Scientist: The target is a DUF2505 domain-containing protein from Myxococcota, possibly just one domain of it. The site spans a helix and neighbouring strands and loops, and the binder is a nanobody, numbered sequentially.

Target: MLEFTLRHTIDCNPARFWELFLDADWTQALFDDGLNFRCEVGPVEEVAGGVRRREMRVVPKVDLPGPVAKLFGDKLGYTERARLDTAKEVWSYELTLNMLADKIRLGGEMTLEPRGDERVTRVSKMWVEAKIFGIGGLVEKAAEKNMRDGWDKSAVWMNRWLAEHPAS

Starting nanobody: QVQLVETGGGLVQPGGSLRLSCTASGFTFSSYGTTWYRQAPGKQRELVAVIYLLTGEINYTDSVRGRFTISRDNTKNMVYLQMNSLKPEDTAVYYCNVRNSDSWGQGTQVTVSS

Co-folded model of the target and the binder:
């Protein structure tokens, strides 16, 4: 299992972040324009215990080393299943790959640390586990690289979007 | 820089009431989960009351439920804690904050003593 934490500054307060993050059209634009991934954004649903959940289906663009690329072929996709604990303000998620789902598990949690009214630190704690003989460590490192790249790109897009759409 | 200022503490007899107030610079309280904490001498800081950001729901620690009321005035950017039926075990320094902030004010002392 490989675990890592990313920290990004996002140019909004927590209320604004959650409003946008839970908005399906904003999420669609992030994936289309920010990540250049194909996706289907599911609705946010209220469930018992103050929890909201969302599913997404995603076809990512990934950069995989040769042995890992051969493992997946051309058609890697995943379903993201996510929950928001509204009392704790914790977003947690797991990605289920369209192949090798019994051997590769990955997910994470995201929280916000306020930095006044105009900024938050987005804290993304992530994990990946690949139980694949011989190359599990290489798969885990490839997943980490692609997750870092995606979360980095998301922060750039979010801040550009926020600069172009100042709060009224 | 964020600054939090708590006021309204004092010495009060058991069964009495106090209203604590909180102001902030650098935070607009309606954009955050809003909290009151207290810390008695030699004890850990504990959550007393919260207004949750995402639902607007209010929660209290069990020992104050029914006696304390958290409220917020968004027009004035102020948070309050109305404390009724005060008991000696409520003696503490009281702090306001926003959720997940590591910035703390000086707090306001509440002393309940006969």
């Amino acid at each position: 299992m490989l675990e890592f934490t990313l920290r990004h500054t996002i140019d909004c307060n927590p209320a604004r972040f959650w409003e946008l993050f839970l908005d399906a059209d904003w999420t669609q634009a992030l994936f289309d324009d920010g990540l250049n991934f194909r996706c289907e954004v599911g609705p946010v649903e209220e469930v018992a215990g103050g929890v909201r959940r969302r599913e997404m289906r995603v076809v990512p663009k990934v950069d995989l080393p040769g042995p890992v690329a051969k493992l997946f072929g051309d058609k890697l996709g995943y379903t993201e299943r996510a929950r928001l604990d509204t009392a704790k303000e914790v977003w947690s998620y797991e990605l289920t790959l369209n192949m090798l789902a019994d051997k590769i598990r990955l997910g994470g949690e995201m929280t916000l640390e306020p930095r006044g009214d105009e900024r938050v630190t987005r804290v993304s704690k992530m994990w990946v586990e690949a139980k694949i003989f011989g190359i599990g460590g290489l798969v885990e490192k490839a997943a980490e690289k692609n997750m870092r790249d995606g979360w980095d790109k998301s922060a750039v897009w979010m801040n550009r979007w926020l600069a172009e759409h100042p709060a009224s | 820089q964020v600054q939090l200022v708590e006021t309204g503490g004092g010495l009060v007899q058991p069964g009495g009431s106090l209203r604590l107030s909180c102001t902030a610079s650098g935070f607009t309280f309606s954009s955050y989960g809003t909290t009151w904490y207290r810390q008695a001498p030699g004890k850990q800081r504990e959550l007393v009351a919260v207004i949750y950001l995402l639902t607007g729901e209010i929660n209290y620690t069990d020992s104050v439920r029914g006696r304390f009321t958290i409220s917020r005035d968004n027009t004035k950017n102020m948070v309050y804690l109305q404390m009724n039926s005060l008991k000696p075990e409520d003696t503490a320094v009281y702090y306001c904050n926003v959720r997940n902030s590591d910035s703390w004010g000086q707090g306001t002392q509440v002393t309940v003593s006969s």

Colleague: All structures and outcomes here are computed, with no experimental confirmation. Each step is compared with the reference, the best design so far.

Scientist: The first replacement is asparagine 100 to glycine in the binder's CDR3, where Asn100 hydrogen-bonds to the backbone of target Leu112. Would that make binding worse or better?

Colleague: Worse, by prediction. Glycine only grazes the target, and binder Phe27 loses target Gly116. The missing hydrogen bond probably matters.

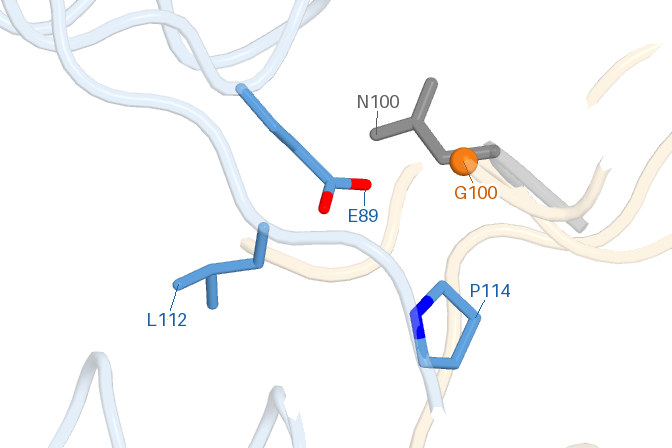
Asparagine 100 to glycine near target Glu89, Leu112 and Pro114, with the old side chain gray, the new orange and target residues blue. These views use one predicted model apiece and draw its polar contacts as dashes; a bond that most other predictions lack is treated as absent in the text.

Scientist: What happens with tyrosine 52 to arginine, leucine 53 to serine and serine 101 to asparagine? In CDR2, Tyr52 rests on target Ala87, and Leu53 on Pro14, Ala15 and Glu89. Ser101 brushes target Pro114.

Colleague: Predicted binding drops sharply, and no reliable pose emerges. Lost hydrophobic packing is plausible, but no single replacement can be blamed.

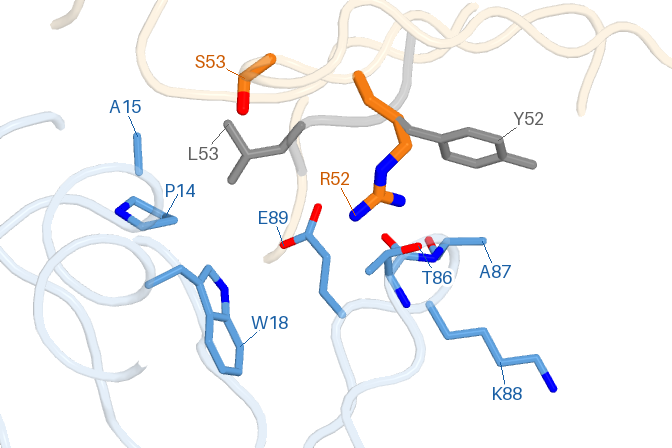
Leucine 53 to serine and tyrosine 52 to arginine, overlaid on the reference pose near target Pro14, Ala15 and Ala87.

Scientist: Would serine 31 to asparagine with arginine 99 to proline bind weaker or stronger? Ser31, in CDR1, hydrogen-bonds to target Asn13 and Ala15, and Arg99 to target Ala87's backbone.

Colleague: Stronger, the predictions say, so this becomes the reference. Asn31 trades the Asn13 bond for one to target Asp117, while Pro99 lies against target Glu89. Binder Asn100 now meets target Thr111, though binder Gly26 loses its Asp117 bond. Longer reach or a stiffer CDR3 could explain the gain.

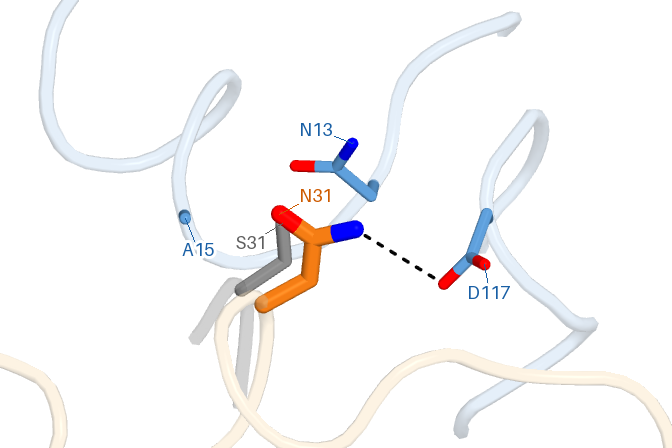
Serine 31 to asparagine beside target Asn13, Ala15 and Asp117.

Scientist: Take glycine 33 to valine, asparagine 100 to aspartate and aspartate 102 to glutamate. Gly33 skims target Glu89, Asn100 touches Thr111, and Asp102 sits near the similarly charged Glu113. Does this at least match the reference?

Colleague: No, it is predicted to fall far short, without a dependable pose. Extra negative charge near target Glu113, or crowding at binder position 33, may be responsible.

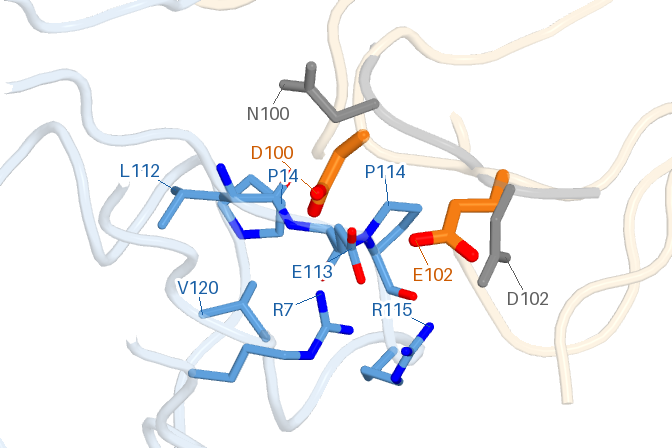
Asparagine 100 to aspartate and aspartate 102 to glutamate, overlaid on the reference pose near target Leu112, Glu113 and Pro114.

Scientist: Binder Tyr32 lies against target Pro14, Pro114 and Gly116, hydrogen-bonding to the Gly116 backbone. Is tyrosine 32 to isoleucine worse or better?

Colleague: Much worse, as modelled. Isoleucine keeps both prolines but loses Gly116, and binder Asn31 lets go of target Asp117. The ring and hydroxyl seem to secure this target loop.

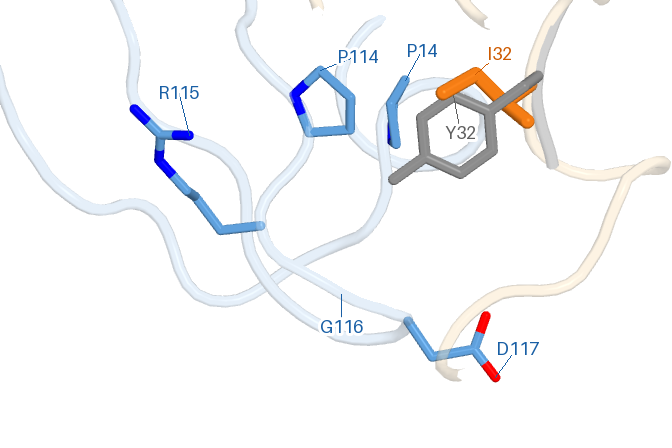
Tyrosine 32 to isoleucine among target Pro14, Pro114 and Gly116.

Scientist: What happens with asparagine 100 to arginine, at the contact with target Thr111?

Colleague: Predicted binding stays about level, and the reference stands. Arginine keeps Thr111, reaches target Glu113 and hydrogen-bonds to target Lys88's backbone, while binder Ser101 loses target Pro114. Gains and losses may cancel.

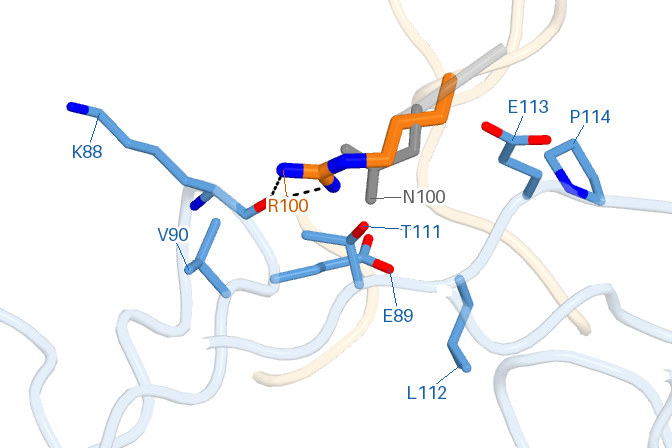
Asparagine 100 to arginine near target Lys88, Thr111 and Glu113.

Scientist: Asn31 touches target Asn13 and hydrogen-bonds to Ala15 and Asp117. Is asparagine 31 to arginine weaker or stronger?

Colleague: Far weaker, by prediction. Only the Asn13 contact survives. Although its charge complements Asp117, arginine is probably too long for this spot.

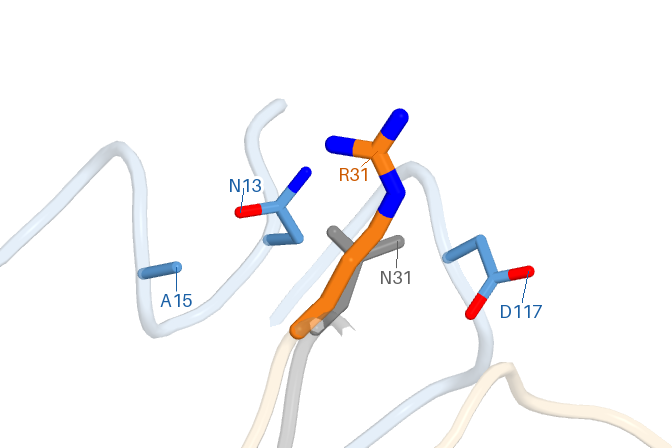
Asparagine 31 to arginine beside target Asn13, Ala15 and Asp117.

Scientist: Consider threonine 34 to asparagine, tyrosine 52 to leucine and leucine 54 to isoleucine. Thr34 has no stable target contact, Tyr52 touches target Ala87, and Leu54 meets Trp18, Leu84 and Thr86. Does this hold level with the reference?

Colleague: It is predicted to surpass it, and takes its place. Leu52 adds target Thr86, Ile54 keeps the same partners, and Asn34 stays off the interface. CDR2 may fit more snugly, but the contributions cannot be separated.

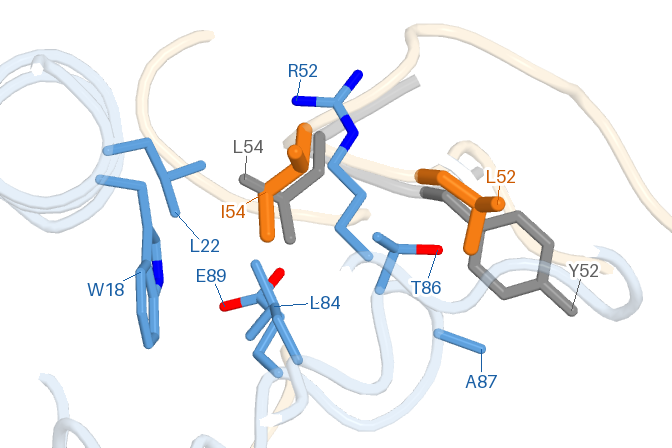
Leucine 54 to isoleucine and tyrosine 52 to leucine near target Trp18, Leu84, Thr86 and Ala87.

Scientist: On this reference, with Asn100 against target Thr111, is asparagine 100 to glycine worse or better?

Colleague: Much worse in the prediction. Thr111 is lost, and binder Tyr32 no longer rests on target Gly116. A side chain here probably helps seat the neighbouring loops.

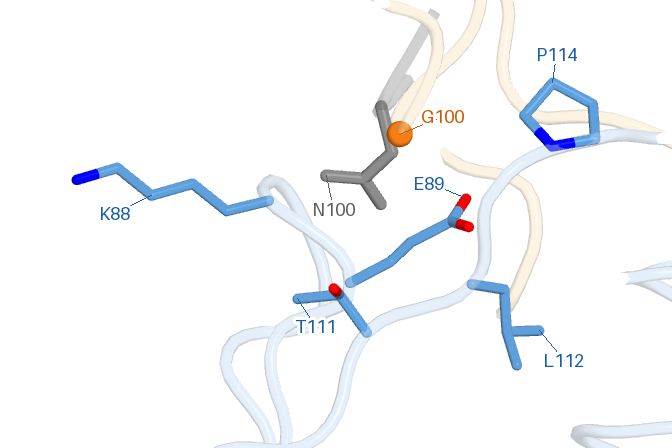
Asparagine 100 to glycine near target Thr111, Leu112 and Pro114.

Scientist: What happens with phenylalanine 27 to proline, asparagine 31 to arginine and tyrosine 32 to asparagine? Phe27 and Tyr32 touch target Gly116, and Asn31 bonds to Ala15 and Asp117.

Colleague: Predicted binding falls steeply, with no trustworthy pose. Arg31 already fares badly alone, and removing two aromatic rings probably weakens CDR1 further.

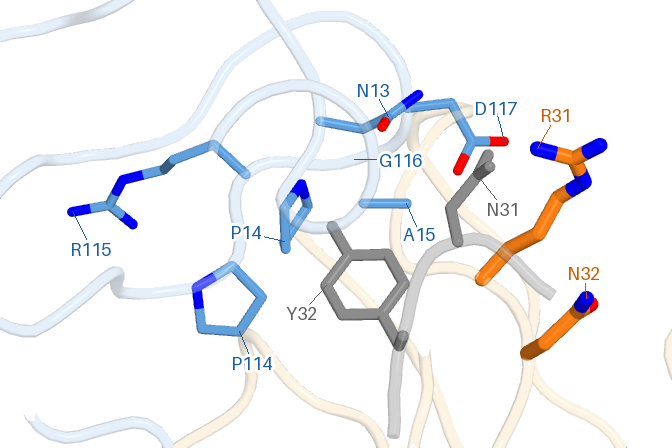
Asparagine 31 to arginine and tyrosine 32 to asparagine, overlaid on the reference pose near target Asn13, Gly116 and Asp117.

Scientist: Would asparagine 100 to methionine, again at target Thr111, be weaker or stronger?

Colleague: Much weaker, as computed. Methionine keeps Thr111, but binder Tyr32 and Ser101 lose packing on target Gly116 and Pro114, respectively. Since arginine is tolerated, the position may need hydrogen-bond donors as well as bulk.

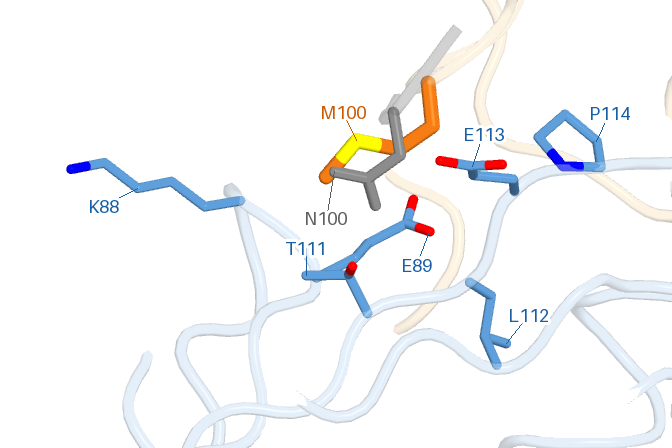
Asparagine 100 to methionine near target Lys88, Glu89 and Thr111.

Scientist: Pro99 rests on target Glu89. Does proline 99 to tyrosine at least equal the reference?

Colleague: No, its predicted binding falls short. Tyrosine adds target Lys88, and new hydrogen bonds appear elsewhere, but packing on target Thr111, Pro114 and Gly116 diminishes. Proline may hold CDR3 in a better shape.

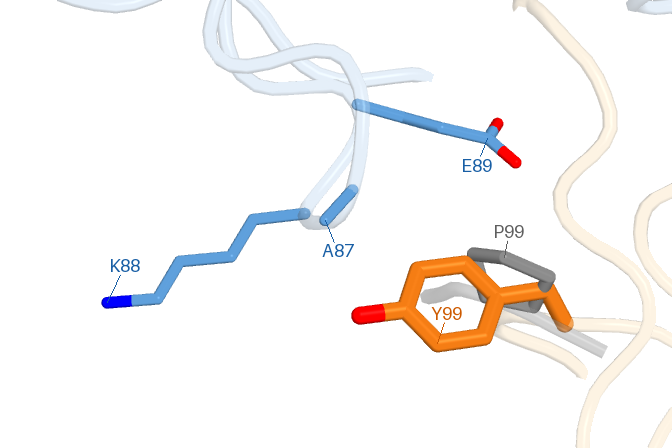
Proline 99 to tyrosine beside target Ala87, Lys88 and Glu89.

Scientist: Is threonine 28 to methionine with leucine 53 to valine and serine 101 to glycine worse or better? Thr28 hydrogen-bonds twice to target Asp117, Leu53 covers Pro14, Ala15 and Glu89, and Ser101 touches Pro114.

Colleague: Far worse by prediction, with no credible pose. Two hydroxyls go and a hydrophobic side chain shortens, and any of these could matter.

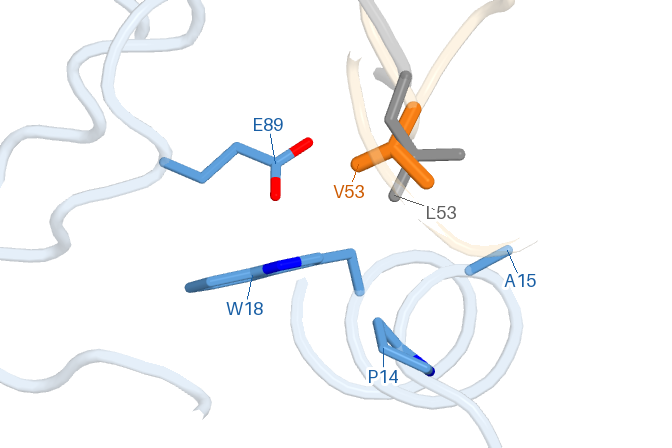
Leucine 53 to valine near target Pro14, Ala15 and Glu89.

Scientist: Leu52 sits against target Thr86 and Ala87. What happens with leucine 52 to proline?

Colleague: Predicted binding rises, making this the reference. Proline scarcely reaches either residue, while binder Val50 now meets Ala87. The contacts hardly explain the gain, though proline may favorably shape CDR2.

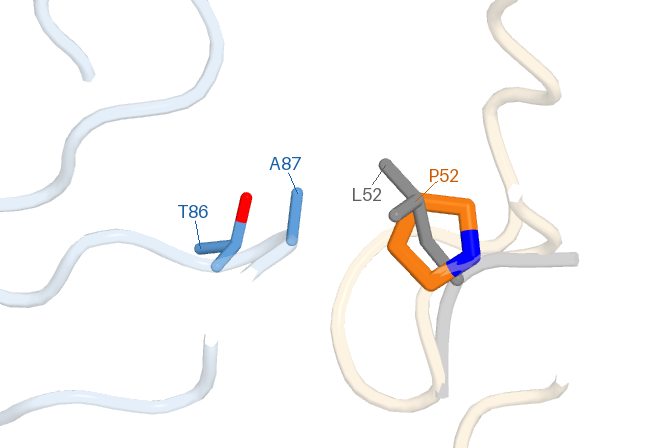
Leucine 52 to proline beside target Thr86 and Ala87.

Scientist: Would leucine 53 to glutamine, proline 99 to tyrosine and asparagine 100 to isoleucine be weaker or stronger? Leu53 and Pro99 both touch target Glu89, and Asn100 now hydrogen-bonds to the backbone of target Lys88 and Glu89.

Colleague: Far weaker, the predictions suggest, and the pose is unresolved. Tyr99 is unfavorable alone, isoleucine's side chain cannot form those bonds, and glutamine makes a hydrophobic contact polar. All may contribute.

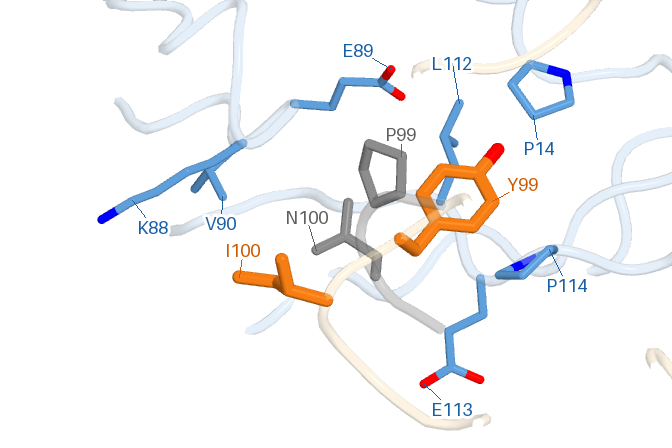
Asparagine 100 to isoleucine and proline 99 to tyrosine, overlaid on the reference pose near target Lys88 and Glu89.

Scientist: Take threonine 28 to aspartate, tyrosine 32 to tryptophan and leucine 53 to methionine. Thr28 bonds to target Asp117, Tyr32 to Gly116, and Leu53 covers Pro14 and Ala15. Does this match the reference?

Colleague: No, it is predicted to fall far below, with no convincing pose. Asp28 may repel target Asp117 and tryptophan may crowd the target prolines, but neither is examined alone.

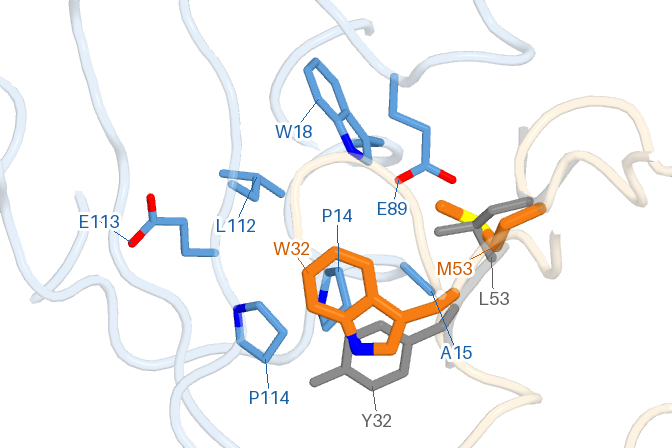
Tyrosine 32 to tryptophan and leucine 53 to methionine near target Pro14, Ala15 and Pro114.

Scientist: Which design comes out best?

Colleague: The one that differs from the start by Asn31, Asn34, Pro52, Ile54 and Pro99. Its modelled interface is confident, and its predicted binding is far better than the start's.

Final nanobody: QVQLVETGGGLVQPGGSLRLSCTASGFTFSNYGNTWYRQAPGKQRELVAVIPLITGEINYTDSVRGRFTISRDNTKNMVYLQMNSLKPEDTAVYYCNVPNSDSWGQGTQVTVSS

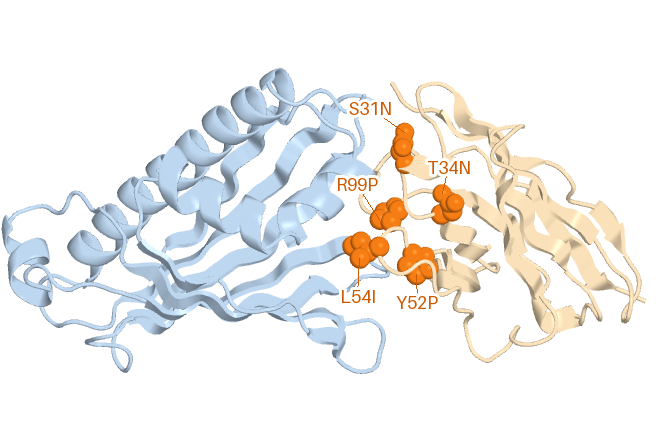
The whole final complex, target pale blue and binder pale orange, with changed side chains as orange spheres.

Scientist: So what does this target want?

Colleague: In CDR1, the predictions favor compact hydrogen-bonding side chains, Thr28 and Asn31, facing target Asp117, and Tyr32 spanning target Pro14, Pro114 and Gly116. In CDR2, they favor Pro52 followed by hydrophobic residues: Leu53 over target Pro14 and Ala15, and Ile54 against target Trp18 and Leu84. In CDR3, they favor Pro99 on target Glu89 and a hydrogen-bond donor at 100, asparagine or perhaps arginine.

They argue against binder Arg31, Ile32, Tyr99, and glycine or methionine at 100. Replacing Leu53 or adding acidic residues near target Glu113 and Asp117 also looks unfavorable, though that evidence comes only from combined replacements.